The target is a DUF2716 domain-containing protein from Actinomycetes.

Target sequence: MTQHDRAWEAMPDEESHAHWTEFIARHGFRPGVRPEDWPALDEPVPSVTYDLTPLFEAVEPESTAVLDRLERLVLAALTEAFPVGERLAVLDWQHTGHWFRPQLASDAPWPVPAFPNGDYHLFLTEDMTDGLLGHPWERTLCVFGPRLTATLVPRLSWLPVTRSRQPGGPGRAQPSDSADGR

Starting binder sequence: MKILVKVEESEDGKYYSASILIILEKDGKEKRYRRELKFYKELGINSKEKAYEFALERALYEAKRLLRQ

Predicted complex (target, then binder):
Amino acid sequence: MTQHDRAWEAMPDEESHAHWTEFIARHGFRPGVRPEDWPALDEPVPSVTYDLTPLFEAVEPESTAVLDRLERLVLAALTEAFPVGERLAVLDWQHTGHWFRPQLASDAPWPVPAFPNGDYHLFLTEDMTDGLLGHPWERTLCVFGPRLTATLVPRLSWLPVTRSRQPGGPGRAQPSDSADGR
Amino acid sequence: MKILVKVEESEDGKYYSASILIILEKDGKEKRYRRELKFYKELGINSKEKAYEFALERALYEAKRLLRQ
């Protein structure tokens, strides 16, 4: 009972707004609906940005299944990357933000899913080094930081990659030179 | 279907308020969907025009969802 109730804790609006302000300062977050405004942040190194268009275009019953798959894979990666006691700021751009402890997650619905259904959804470590940002207009999921890319990137090989930022250059199978700006 | 969007800056200058009204006919009945949004400048919205763009995108998203019901 206590564990079930404590995986997600709502933030006061002032607290969530402070997190957005710091995220803007640290990573250059800039919302925009047009391609010339994208990407929405200065994508960190390391990061991999995935194309979510297949999930946006899925129809029932496949849409429920694929969204559940994404949520399960994200949870597994978060629990692997972040030990017991670590919490994430989960920010929903126009709505209530939360603290989230992945190790305490149950099968209850998430108040803010990783899939960006209608708004920017941001999962972020307290130092803002690792996280994921769902972009509902570009239809992407940007996974960034050394801890989270290590656990989540292997689980997302079934999604197309839009962009990748790697230390010392990628070295292998990378998007064509025209992948930027699309 | 009609989609009406208005955007105004708040009195304290901290955000833009967007009002969305969608009017549609379904099963011979008129239905009205209303949504109000705030776009806080400290969350990255730097102009009224930008707020309009986001409000229009939200309105189109909601309209598509309502047509599927």
């Amino acid at each position: 009972m206590t564990q079930h109730d404590r995986a997600w804790e709502a933030m006061p609006d002032e607290e969530s707004h402070a997190h957005w302000t710091e995220f803007i300062a640290r990573h250059g977050f800039r919302p925009g609906v047009r391609p010339e405004d994208w990407p929405a942040l200065d994508e960190p190194v390391p990061s991999v940005t995935y194309d979510l268009t297949p999930l946006f275009e899925a129809v029932e019953p496949e849409s429920t299944a694929v969204l559940d798959r994404l949520e399960r894979l994200v949870l597994a990666a978060l629990t692997e990357a972040f030990p017991v006691g670590e919490r994430l700021a989960v920010l929903d751009w126009q709505h209530t933000g939360h603290w989230f402890r992945p190790q305490l997650a149950s099968d209850a619905p998430w108040p803010v899913p990783a899939f960006p259904n209608g708004d920017y959804h941001l999962f972020l470590t307290e130092d803002m080094t690792d996280g994921l940002l769902g972009h509902p207009w570009e239809r992407t999921l940007c996974v960034f930081g050394p801890r989270l890319t290590a656990t989540l990137v292997p689980r997302l090989s079934w999604l197309p990659v839009t962009r990748s930022r790697q230390p010392g250059g990628p070295g292998r199978a990378q998007p064509s030179d025209s992948a930027d700006g699309r | 279907m009609k989609i009406l969007v208005k955007v105004e800056e708040s009195e304290d200058g901290k955000y833009y308020s967007a009002s969305i009204l969608i009017i549609l006919e379904k099963d011979g009945k008129e239905k009205r969907y209303r949504r109000e949004l705030k776009f806080y400048k400290e969350l990255g919205i730097n102009s009224k025009e930008k707020a309009y763009e986001f409000a229009l995108e939200r309105a189109l998203y909601e309209a598509k969802r309502l047509l599927r019901q």

All structures here are computed rather than measured, as is every verdict on whether a change strengthens, weakens or preserves binding.

## Step 1: F39L and E53S

The starting binder is the template, the design on which changes are made. Its strand residue F39 rests against the target's W93 and Q94, and its helix residue E53 forms a salt bridge with target R34. The computed result of F39L and E53S is much weaker binding. L39 keeps only W93, and S53 merely grazes target V33. Losing the aromatic ring, the charge pair or both may be responsible. The template stays.

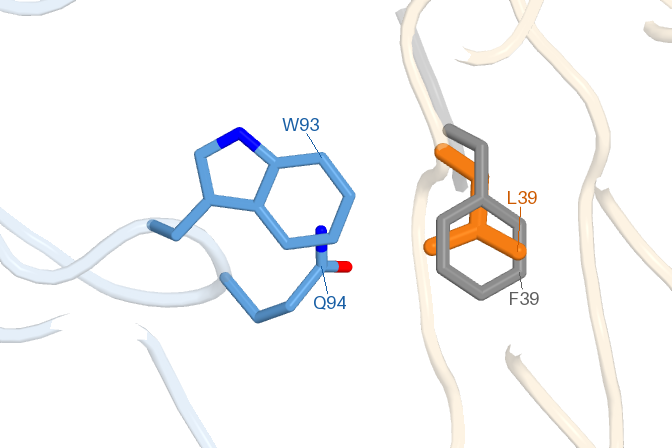
F39L beside target W93 and Q94, with the old side chain gray, the new one orange and target residues blue. Throughout, dashed lines are the polar contacts of just the one model drawn; the discussion ignores those that don't recur across predictions.

## Step 2: E42N, L43K, I45R and Y61W

In the binder's loop, E42 hydrogen-bonds to target H17, L43 lies against H17 and W20, and I45 touches W93. On the helix, Y61 brushes target N117. Following these four changes, the binder is predicted to bind far less tightly. No reliable pose emerges, perhaps because two positive charges replace hydrophobic side chains facing aromatic rings. None is kept.

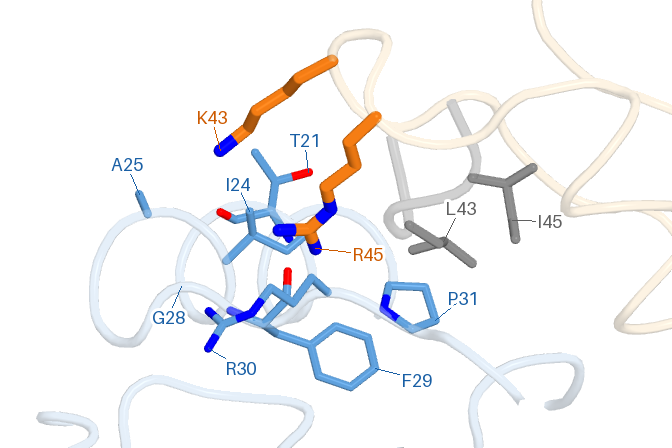
L43K and I45R near target I24, F29 and P31, with the variant overlaid on the template's pose.

## Step 3: M1P, I45V and E57M

Binder M1 makes no lasting contact, I45 touches target W93, and E57 lies against target V33 and W137. Predicted binding is enhanced by this trio. V45 and M57 keep the same partners, P1 stays uninvolved, and binder Y61 settles against target N117 and G118. Methionine plausibly suits the nonpolar V33 and W137 better than a carboxylate, though it is not tested alone. This becomes the template.

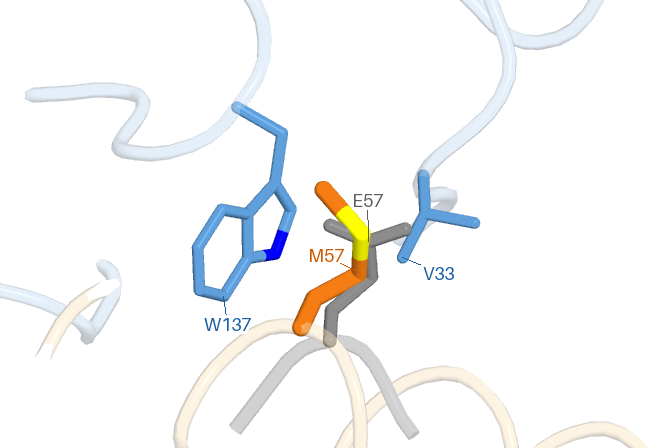
E57M beside target V33 and W137.

## Step 4: F54G and Y61F

The binder's F54 nestles among target P31, G32, V33 and W93, while Y61 covers N117 and G118. For this pair, the computation gives much weaker binding. The variant has no dependable pose. Glycine probably empties a central site and loosens the helix, although Y61's lost hydroxyl may also matter. The template is unchanged.

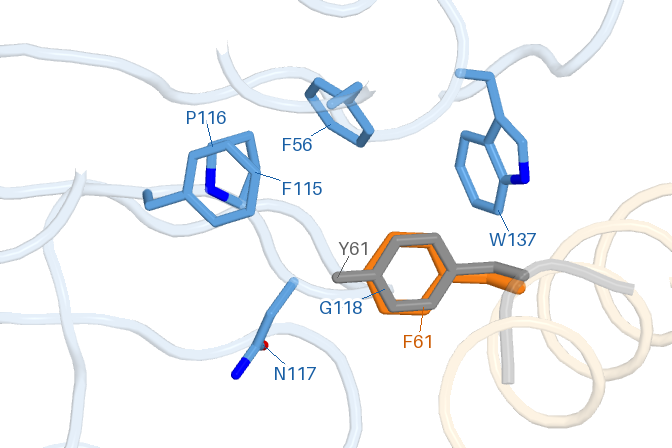
Y61F near target F56, N117, G118 and W137.

## Step 5: E42L and L43Q

Binder E42 hydrogen-bonds to target H17, and the side chain of L43 meets H17, W20 and Q94. After both changes, the binder is expected to hold the target far less tightly. It cannot be placed with confidence. Reversing the loop's polar and nonpolar positions likely mismatches both with their partners, and the pair is dropped.

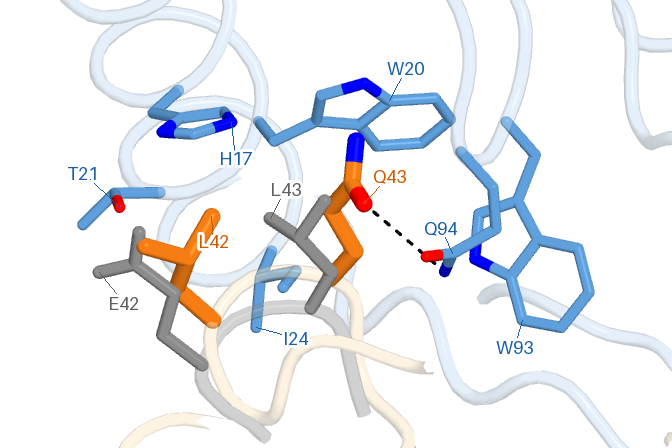
L43Q and E42L near target H17, W20 and W93.

## Step 6: F39Y and R58K

Here the changes fall on binder F39, against target W93 and Q94, and R58, salt-bridged to target D119. Modelled binding is enhanced. Y39 and K58 preserve those contacts, while binder E42 adds packing on target H17 and F54 reaches W137. These conservative swaps may refine the fit, but the contacts do not show which helps. Both enter the template.

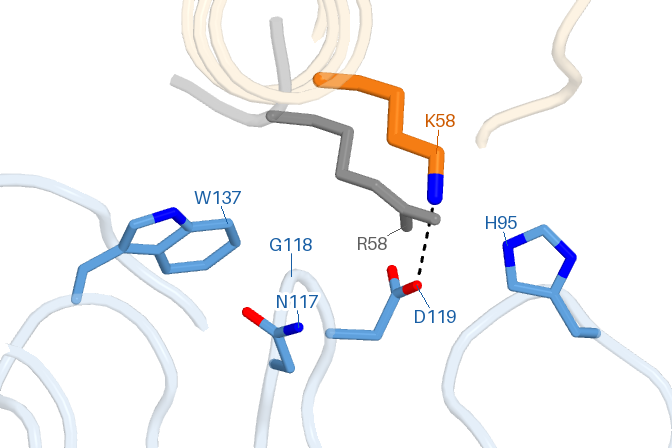
R58K near target G118, D119 and W137.

## Step 7: K38R and E53G

The binder's strand residue K38 only skims target Q94, whereas E53 pairs with target R34. The computed outcome is much weaker binding. R38 remains marginal, G53 loses the salt bridge, and binder K50 loses its own with target D37. Position 53 is the likelier cause, since glycine removes the charge and tends to destabilize helices. The template stands.

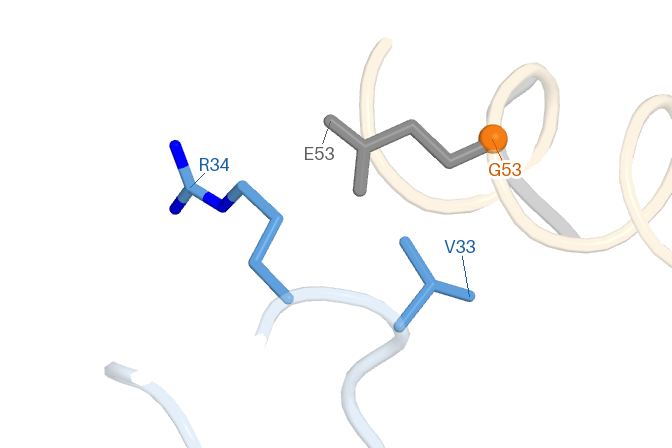
E53G beside target V33 and R34.

## Step 8: Y40H, E42S and G44W

Binder Y40 and E42 both lie against target H17, E42 with a hydrogen bond, while G44 barely reaches I24 and P31. Following these changes, the binder is predicted to bind far less tightly. H40 keeps its contacts and W44 gains target R30 and P31, but S42 lets go of H17. That loss, or strain from replacing a loop glycine, may outweigh the added packing. All three are discarded.

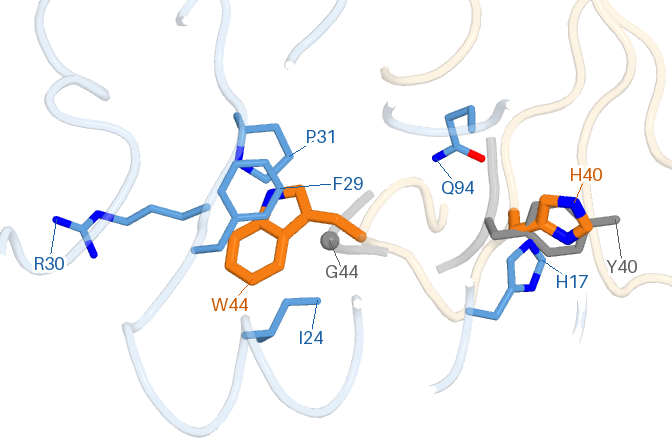
G44W and Y40H near target H17, R30, P31 and Q94.

## Step 9: E42D, F54H, R65Q and R68K

Binder E42 engages target H17, and F54 touches P31, G32, V33, W93 and W137. The helix residues R65 and R68 have no steady partners. Predicted binding is enhanced by the set. D42 keeps the hydrogen bond, H54 keeps every partner except W137, Q65 stays free, and K68 grazes target F56 and A58. Binder L37 and K38 now engage target Q94, and L43 reaches I24. The shorter acid and smaller ring may seat the binder better, though no single change can be credited. This is the new template.

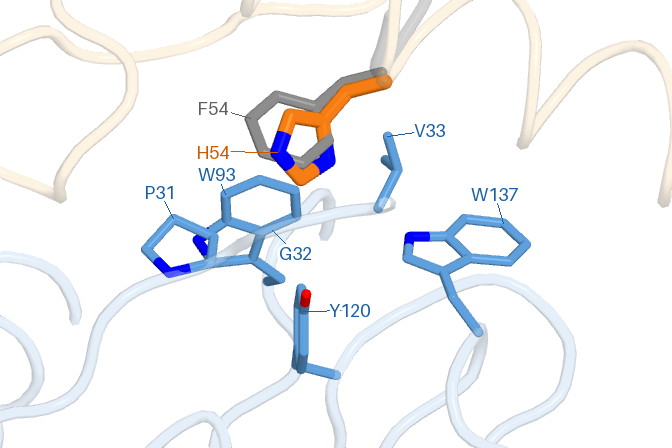
F54H among target P31, G32, V33, W93 and W137.

## Step 10: L43H, E53K, K58R and Y61F

Binder L43 sits against target H17, W20 and I24, E53 pairs with R34, K58 with D119, and Y61 spans F56, N117, G118 and W137. Together, these changes give much weaker computed binding. H43 adds hydrogen bonds and F61 keeps its partners, but R58 loses a hydrogen bond to the target's G118 backbone. K53 puts a positive charge beside target R34, and that repulsion is a likely contributor. The template stays.

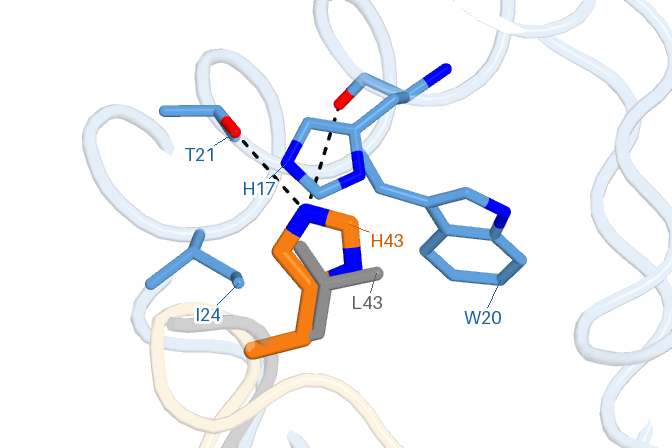
L43H beside target H17, W20, T21 and I24.

## Step 11: Y39D and M57Y

The binder's Y39 leans on target W93 and Q94, and M57 on V33 and W137. With these changes, the binder is expected to bind less tightly. D39 trades packing for hydrogen bonds to the same residues, while Y57 keeps methionine's partners. Those bonds may not repay the cost of stripping water from a carboxylate, and the stiffer tyrosine may fit less well. Neither is retained.

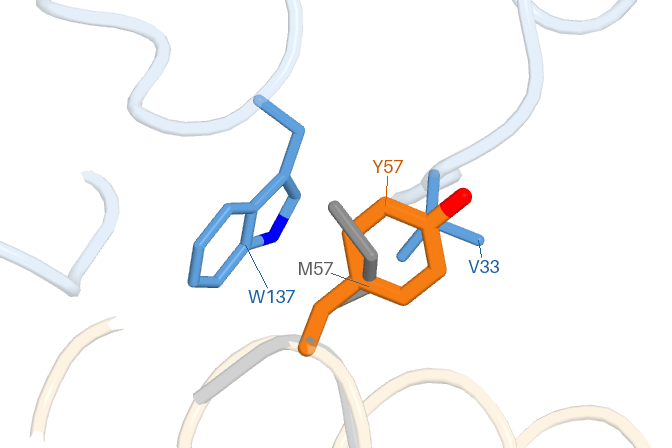
M57Y beside target V33 and W137.

## Step 12: H54F, M57Q and K58R

Here three helix residues change: H54, against target P31, G32, V33 and W93; M57, against V33 and W137; and K58, at G118 and D119. Modelled binding is diminished. F54 regains W137 and Q57 keeps its partners, but R58 holds only the salt bridge, and binder Y61 loses target F56 and W137. A polar residue at 57 and the lost grip on G118 are plausible causes. The template is unchanged.

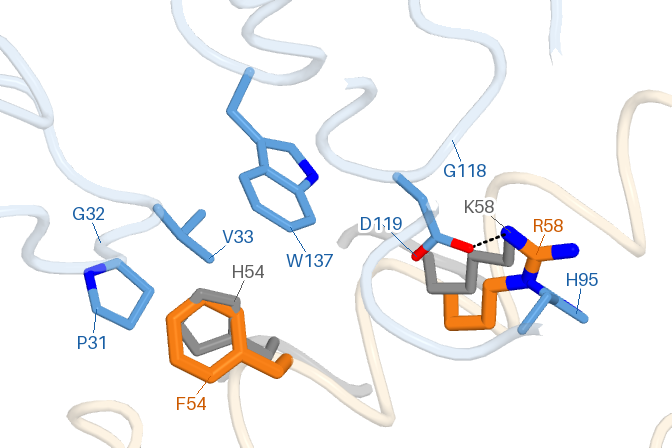
H54F and K58R near target P31, V33, G118 and D119.

## Step 13: K38L, L43I, G44W and E53M

Binder K38 makes a backbone hydrogen bond with target Q94, L43 touches H17, W20 and I24, G44 skims P31, and E53 pairs with R34. The computation returns much weaker binding. Without a trustworthy pose the cause is uncertain, but the set removes the acid at 53 and may distort the loop. It is dropped.

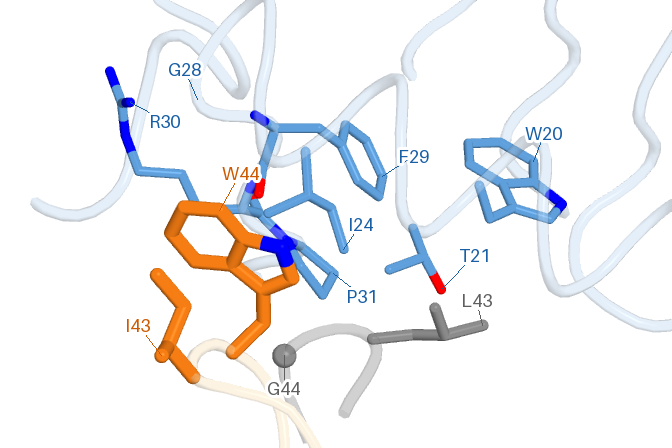
L43I and G44W near target W20, I24 and P31, with the variant overlaid on the template's pose.

## Step 14: G44S, V45A and E53Q

The binder's G44 lies just within reach of target P31, V45 touches W93, and E53 contacts V33 and R34. Following these changes, the binder is predicted to bind less tightly. S44 hydrogen-bonds to the target's F29 backbone and A45 still meets W93, but Q53 keeps only V33. Glutamine resembles glutamate without the charge, which again suggests that the salt bridge matters. The template stands.

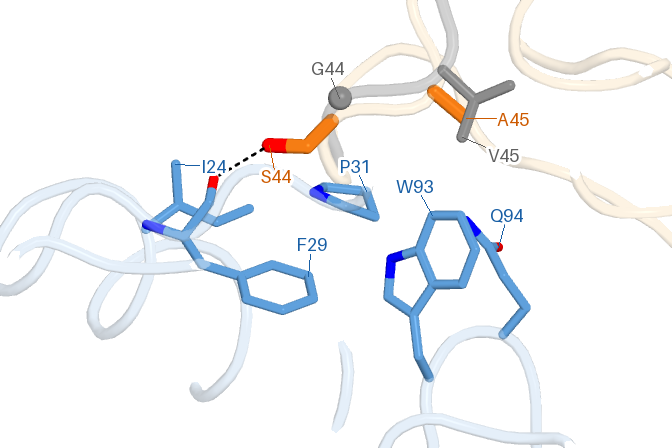
G44S and V45A near target F29, P31 and W93.

## Step 15: K38E and Y40D

Here two strand residues turn acidic: K38, whose backbone bonds to target Q94, and Y40, which rests on H17. Predicted binding is diminished. Both new residues barely reach the target, and binder L37, D42 and L43 also lose packing. The Y40 ring may help seat the strand and neighboring loop. The pair is discarded.

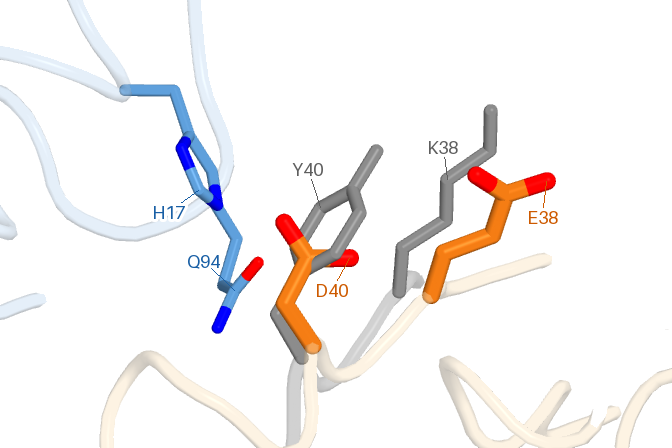
Y40D and K38E near target H17 and Q94.

## Step 16: L37M, Y39K, D42F and Y61W

Binder L37 touches target Q94, Y39 covers W93 and Q94, D42 hydrogen-bonds to H17, and Y61 spans F56, N117, G118 and W137. The computed result is weaker binding. W61 keeps its partners, but M37 disengages, K39 loses W93, and F42 touches H17 without a hydrogen bond. These losses probably add up, and the template stays.

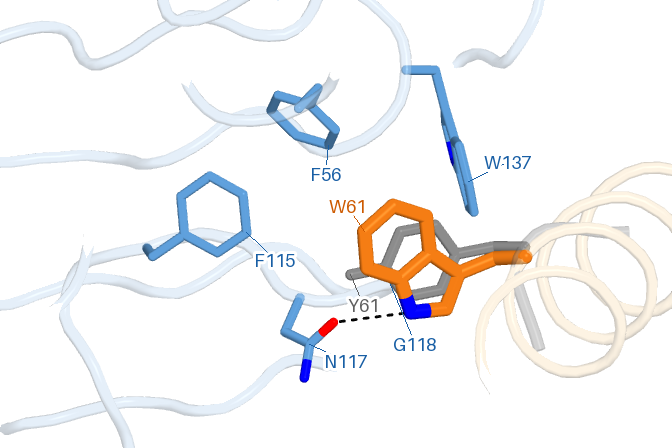
Y61W near target F56, N117, G118 and W137.

## The final design

The best design is the template from step 9, carrying M1P, F39Y, E42D, I45V, F54H, E57M, R58K, R65Q and R68K. It has a confidently modelled interface and is predicted to bind far more tightly than the starting binder.

Final binder sequence: PKILVKVEESEDGKYYSASILIILEKDGKEKRYRRELKYYKDLGVNSKEKAYEHALMKALYEAKQLLKQ

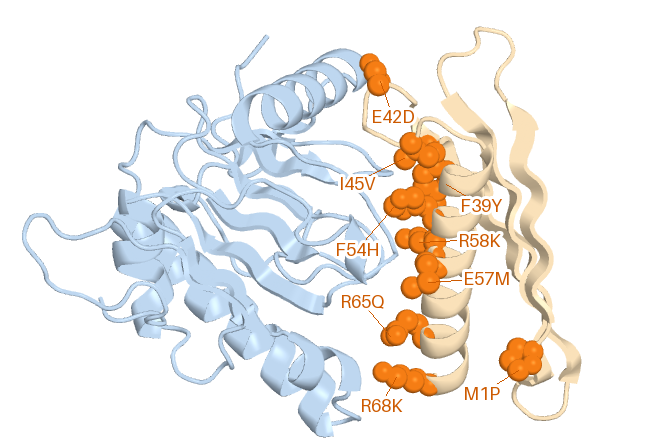
The final complex, with the target pale blue, the binder pale orange and side chains that differ from the start as orange spheres.

## What the predictions favor

Because the changes come in groups, these preferences are inferences. On the binder's strand, the predictions favor tyrosines at 39 and 40, against target W93, Q94 and H17. In the loop, they favor an acid at 42 to hydrogen-bond with target H17, leucine at 43 against W20 and I24, glycine at 44, and valine at 45 against W93.

On the helix, they favor glutamate at 53 facing target R34, a ring such as histidine at 54 against P31 through V33 and W93, and methionine at 57 between V33 and W137. Lysine at 58 suits target G118 and D119, and tyrosine at 61 covers F56, N117, G118 and W137.

Avoid removing the acids at 42 and 53, stripping the rings from 39, 40 or 54, or replacing L43 or G44. Every variant that does so is predicted to bind more weakly, even when it gains new contacts.